The starting design was a nanobody of 114 residues, set against a helical region and the adjoining loops of an XRE family transcriptional regulator from Rothia. Structures and outcomes alike were computed, with every effect resting on a model's assessment of the interface and none on measurement.

Target sequence: MSYKEQIARNVRAEMARQGLTQRELATVLNVSRQSVNSRLTCKVEFKVNELKLIADHLGIDVENLYKTSGAQVVAA

Starting nanobody, numbered sequentially along the chain: QVQLVESGGGLVQAEGSLRLSCLVSGDVFSKHNLGWYRQAPGKQREFVARILPGGETFYADSVRGRFTISKDNSKKTLYLQMGSLQPEDTAVYYCRLITPSNYWGQGTQVTVSS

A model of the two together, with the target as the first chain:
Amino acid sequence: MSYKEQIARNVRAEMARQGLTQRELATVLNVSRQSVNSRLTCKVEFKVNELKLIADHLGIDVENLYKTSGAQVVAA
Amino acid sequence: QVQLVESGGGLVQAEGSLRLSCLVSGDVFSKHNLGWYRQAPGKQREFVARILPGGETFYADSVRGRFTISKDNSKKTLYLQMGSLQPEDTAVYYCRLITPSNYWGQGTQVTVSS
């Protein structure tokens, strides 16, 4: 799994834990929902400042978004 | 400098209602995201609701339609109106000022009897 795929997976995990929808994330990043989807599906990398905005919005350590320890869920 | 004090918890029958309040000290109330979280015994603390400085609100799926988050900037008070309460809503409820410093209240117990 690439580093950007791990980051996107970590962001999706925090979104689920914190109840953050793609709609709310679009507001946080000041981008379209389409742009959010492109980041979550790894068509575009999250920028460092975007990860910081997400972390600040949720009140978490930005390092939680960079960690590599997540378990892989087998895709259908 | 920042303190959060929850009130309004208690024992209520299923299908009942409660209103939680959270008084936030300091001159930071209107500038930050505010939220409610809850923790049931033996479970991780979970998100309940969030309100942004501009008033936009967001809810966990498990409470959407039953709970309403609101705030009064002049009273520096965050509210959670809880309706249609069920036993699974039993938890300690925490208010939070969402900043890098992560200010939490002490919690207020909500117990919903079946």
């Amino acid at each position: 799994m690439s580093y950007k795929e791990q980051i996107a997976r970590n962001v999706r995990a925090e979104m689920a834990r914190q109840g953050l929808t793609q709609r709310e994330l679009a507001t946080v990043l000041n981008v379209s929902r389409q742009s959010v989807n492109s980041r979550l599906t790894c068509k575009v990398e999250f920028k460092v400042n975007e990860l910081k905005l997400i972390a600040d919005h949720l009140g978490i350590d930005v390092e939680n978004l960079y960690k590599t320890s997540g378990a892989q869920v087998v895709a259908a | 400098q920042v303190q959060l004090v929850e009130s309004g918890g208690g024992l209520v029958q299923a299908e009942g209602s409660l209103r939680l309040s959270c008084l936030v000290s300091g001159d930071v109330f209107s500038k930050h995201n505010l939220g409610w979280y809850r923790q049931a015994p033996g479970k991780q603390r979970e998100f309940v609701a969030r309100i942004l400085p501009g008033g936009e609100t967001f809810y966990a799926d498990s409470v959407r339609g039953r709970f309403t988050i609101s705030k009064d900037n002049s009273k520096k008070t965050l509210y959670l109106q809880m309706g249609s309460l069920q036993p699974e809503d039993t938890a300690v409820y925490y208010c939070r000022l969402i900043t890098p410093s992560n200010y939490w209240g002490q919690g207020t117990q909500v117990t919903v009897s079946s």

From CDR1, N33 hydrogen-bonded to the target's H57, including its backbone. In the framework, Y37 hydrogen-bonded to target Q18, and F47 lay against Q18 and G19. CDR2 supplied R50, which bound the backbone of target Q18 and formed a salt bridge with E24, along with L52 and F58, which rested on target H57 and E24 respectively. In CDR3, I98 leaned on target L58, R96 hydrogen-bonded to the backbone of target L58 and G59, and N102 to that of G59. Each candidate was made from, and compared with, the best design so far, called the parent.

The first candidate carried F58N, which exchanged the CDR2 ring lying on target E24 for a small amide. Predicted binding was weaker. No reliable pose emerged, but a plausible reason is that asparagine offers too little surface to cover the methylene groups of the glutamate.

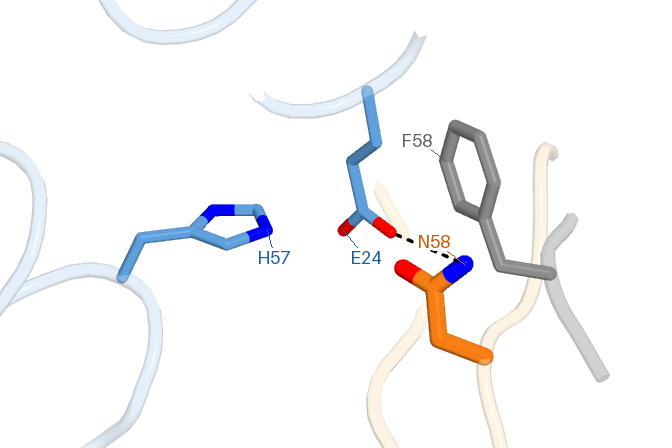
F58N beside target E24 and H57, with the old side chain in gray, the new one in orange and target residues in blue. Here and below, any dashes link polar atoms that lie close in one sampled model; the description keeps to bonds found in a majority of the models.

F58I replaced the same ring over target E24 with a branched aliphatic group. This mutation was computed to be unfavorable, and the model could not place the binder with confidence. Hydrophobicity alone seemed insufficient here, perhaps because isoleucine lacks the reach and flat face of a ring.

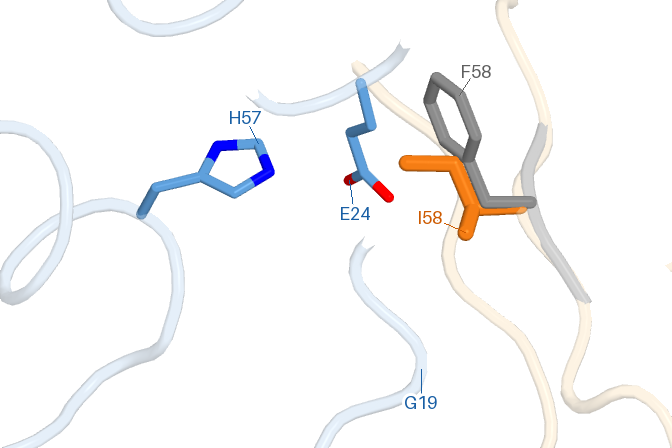
F58I laid onto the parent's pose, with target G19, E24 and H57.

Elsewhere in CDR2, L52V shortened the side chain that rested on target H57. The candidate had weaker predicted binding and an uncertain pose. Valine, one carbon smaller and branched nearer the backbone, may have fallen short of the histidine.

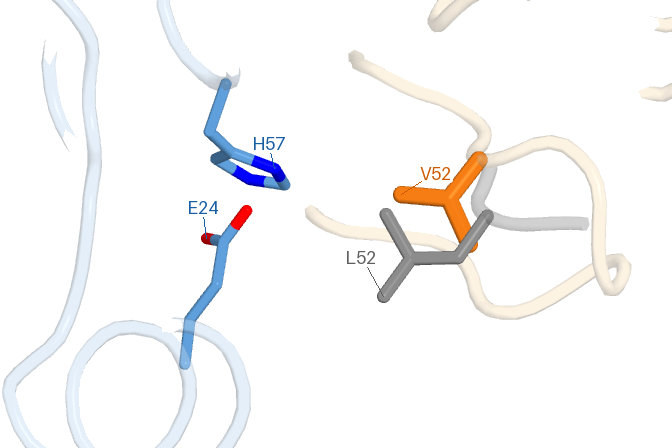
L52V with target E24 and H57.

R50L put leucine in place of the arginine that bound the backbone of target Q18 and paired with E24. The change was computed to be strongly unfavorable. Although no dependable pose was available to inspect, leucine can supply neither a hydrogen bond nor a charge, so both interactions were presumably lost.

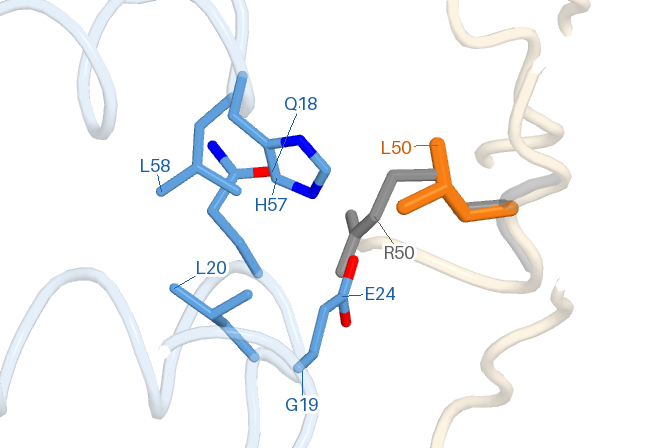
R50L overlaid on the parent's pose, with target Q18, G19, L20, E24, H57 and L58.

In CDR3, R96F substituted an aromatic ring for the arginine bonded to the backbone of target L58 and G59. Predicted binding was far weaker, and the binder's position was unresolved. Backbone carbonyls exposed where a helix ends are natural partners for arginine, and a phenyl ring probably left them without a donor.

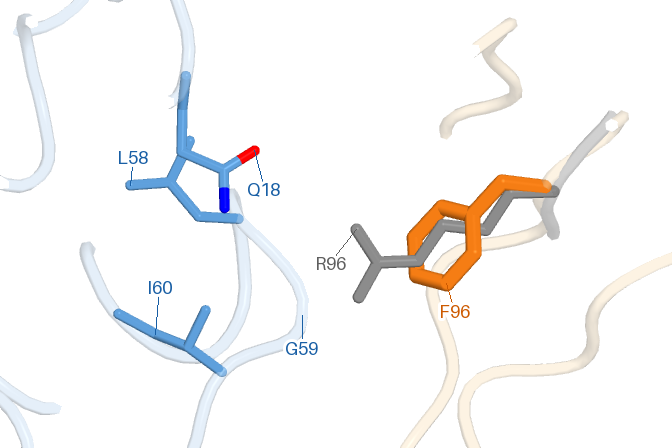
R96F laid onto the parent's pose, with target Q18, L58, G59 and I60.

F58P returned to the binder's ring on target E24, this time introducing proline. It was computed to be unfavorable and yielded no trustworthy pose. Proline folds back onto its own backbone, so it likely could not reach the glutamate, and it may also have strained the binder's strand.

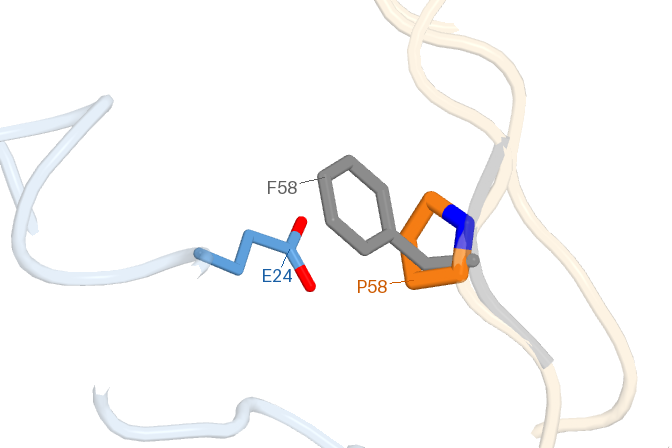
F58P overlaid on the parent's pose, with target E24.

I98V trimmed one carbon from the CDR3 residue leaning on target L58. Predicted binding was essentially unchanged. Valine kept that contact, and the binder's R50 additionally packed against target E24. The extra carbon apparently contributed little, and the starting design remained the parent.

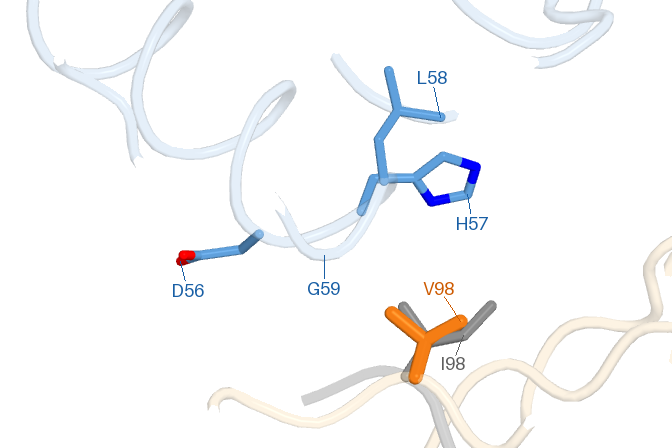
I98V with target D56, H57, L58 and G59.

The binder's E56, in CDR2, only grazed target R23 and T27, and E56I removed its charge. The mutation was computed to be about neutral and was not kept. Isoleucine made no persistent contact with the target, which suggested a peripheral position where the glutamate had gained little from the nearby arginine.

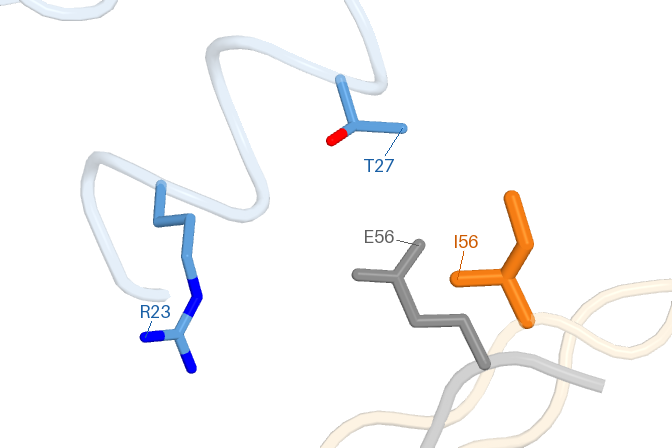
E56I with target R23 and T27.

With I98Y, the aliphatic side chain against target L58 became a phenol. Predicted binding was stronger, and this candidate became the parent. Tyrosine packed on the same leucine, so no new partner accounted for the gain. Its ring may simply have fitted that surface better.

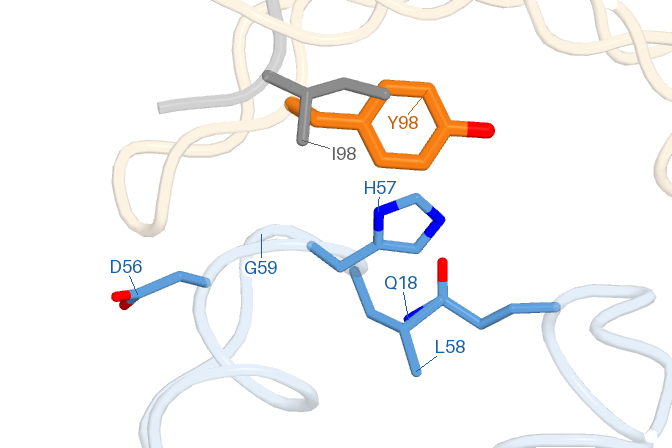
I98Y with target Q18, D56, H57, L58 and G59.

Y98S then cut the ring on target L58 down to a small polar group. Against the new parent, this was computed to be unfavorable. Serine only brushed target H57, L58 and G59. The binder's F58 gained contact with target T27, and its P100 with I60, but R50 lost a hydrogen bond to the backbone of target G19, and binder R64 came near the like charge of target R23. Losing the packing at position 98 may have let the whole interface shift.

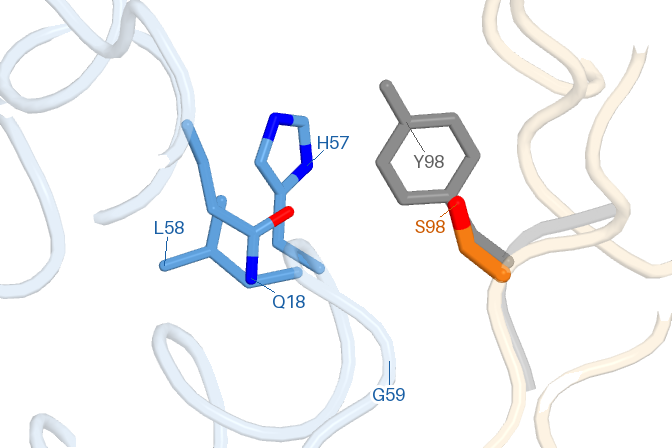
Y98S with target Q18, H57, L58 and G59.

R50K kept the positive charge of a residue that, in this parent, bound the backbone of target Q18 and G19 and paired with E24. Much weaker binding was predicted, with no credible pose. Since leucine had also fared badly, the site probably needed arginine's long, planar guanidinium, which can engage several acceptors at once more readily than lysine's amine.

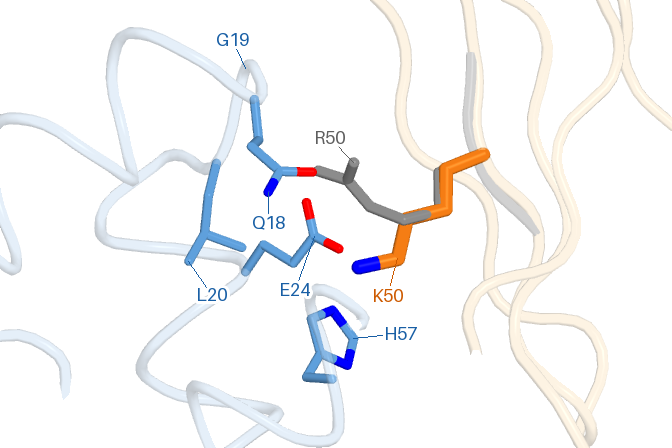
R50K laid onto the parent's pose, with target Q18, G19, L20, E24 and H57.

F58S placed serine where the binder's ring covered target E24. It was computed to be highly unfavorable, and the complex could not be modelled with confidence. As with the earlier substitutions here, the loss of a broad packing surface was the likely cause.

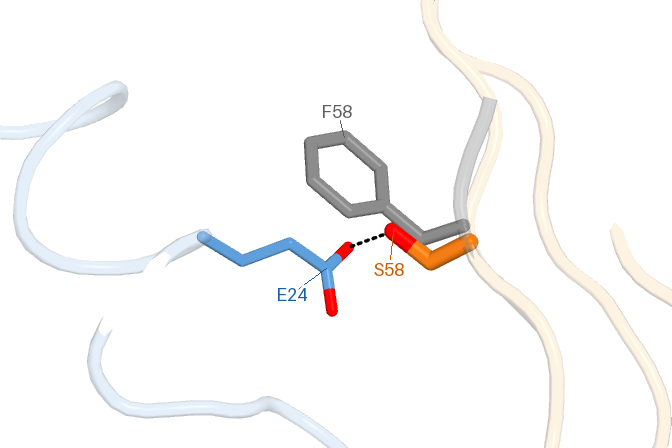
F58S with target E24.

The next candidate, T99I, swapped a hydroxyl for an ethyl group on a CDR3 residue in only glancing contact with target G59. The mutation was computed to be favorable and joined Y98 in the parent. Isoleucine touched G59 just as lightly, so the contacts did not explain the improvement.

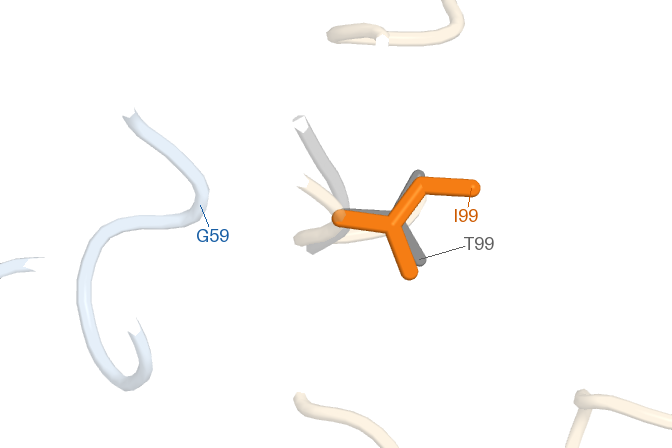
T99I with target G59.

F58N was tried again in this background, where the phenylalanine lay on both R23 and E24 of the target. Predicted binding fell sharply, and the pose was again uncertain. The changes in CDR3 had evidently not made the ring dispensable.

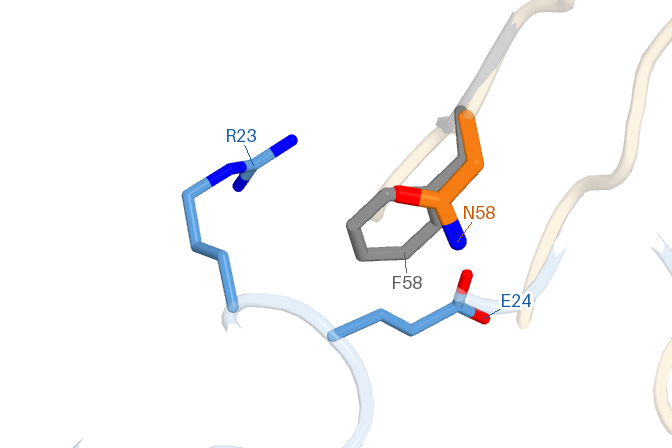
F58N overlaid on the parent's pose, with target R23 and E24.

F58W enlarged the ring on target R23 and E24 to an indole. Stronger binding was predicted, and the mutation was carried forward. Tryptophan retained both contacts and extended to target T27. A wide aromatic face can lie along the aliphatic stems of charged residues on a helix, which would explain why it gained where every nonaromatic replacement tried had lost.

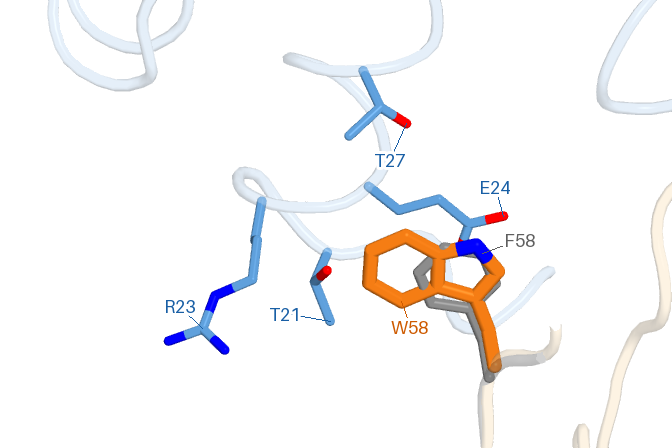
F58W with target T21, R23, E24 and T27.

In CDR1, N33L exchanged the amide that hydrogen-bonded to target H57 and its backbone for a nonpolar group of similar size. This was computed to be very unfavorable, leaving no well-defined pose. Because the two side chains are close in shape, the missing hydrogen bonds were the likeliest cause.

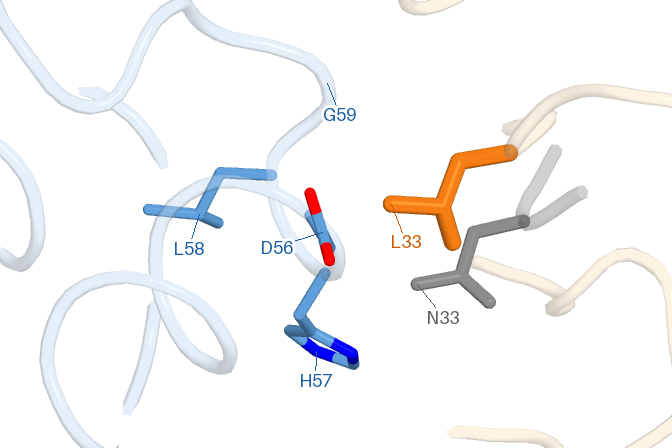
N33L with target D56, H57, L58 and G59.

L52Y brought a phenol to the position where leucine rested on target H57. Predicted binding was weaker. Tyrosine still packed on H57 and added hydrogen bonds to it and to target E24, but the binder's W58 lost contact with target T27. The larger residue may have disturbed its neighbor, at a cost the new bonds did not repay. Together with the valine result, this suggested a space suited to leucine's size.

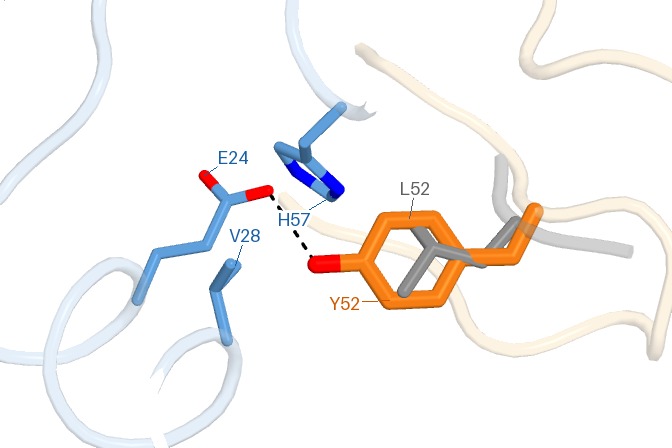
L52Y with target E24, V28 and H57.

Y98W widened the CDR3 ring that lay against target L58. The candidate was computed to be strongly unfavorable, and no convincing pose was found. The indole may have been too bulky for a site that accepted valine and isoleucine and preferred tyrosine.

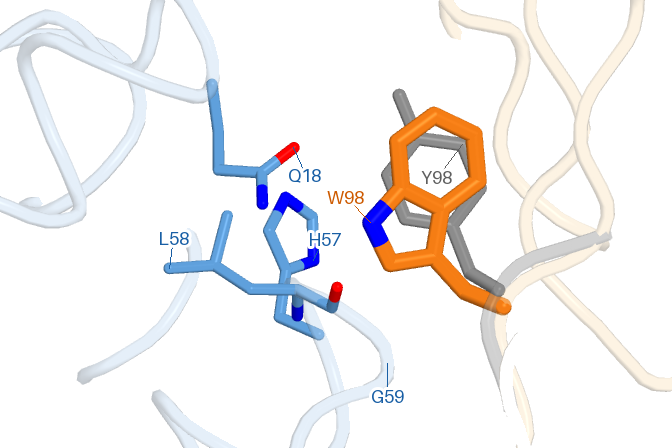
Y98W laid onto the parent's pose, with target Q18, H57, L58 and G59.

The best design overall therefore combined I98Y, T99I and F58W. Its predicted binding was far stronger than that of the start, and its interface was modelled with confidence. R96 now also hydrogen-bonded to target Q18, and P100 packed on target I60, while the bond from N102 to target G59 was no longer seen.

Final nanobody: QVQLVESGGGLVQAEGSLRLSCLVSGDVFSKHNLGWYRQAPGKQREFVARILPGGETWYADSVRGRFTISKDNSKKTLYLQMGSLQPEDTAVYYCRLYIPSNYWGQGTQVTVSS

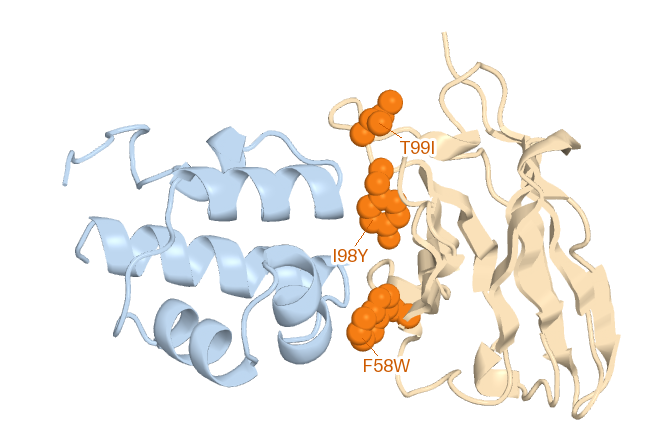
The whole final complex, with the target in pale blue, the binder in pale orange and the side chains that differ from the start as orange spheres.

For this target, the predictions favored a binder with precise polar anchors and packing residues of the right size. The anchors were N33 for target H57, R50 for E24 and the backbone of Q18 and G19, and R96 for the backbone of L58 and G59. Nonpolar replacements at all three were computed to be very costly, as was lysine at 50. Binder position 58 called for a broad aromatic, with tryptophan the best tried, to cover target R23, E24 and T27, and did poorly with small or aliphatic residues. Position 98 favored tyrosine against target L58, with serine apparently too small and tryptophan too large, while position 52 favored leucine against target H57 over both valine and tyrosine. Isoleucine was preferred to threonine at 99 for reasons that remained unclear, and binder position 56 mattered little in its one test. Y37 and F47 met target Q18 and G19 in both the starting and final designs but were never varied. The predictions argued against removing an anchor, and against adding bulk or hydrogen bonds at the expense of neighboring packing.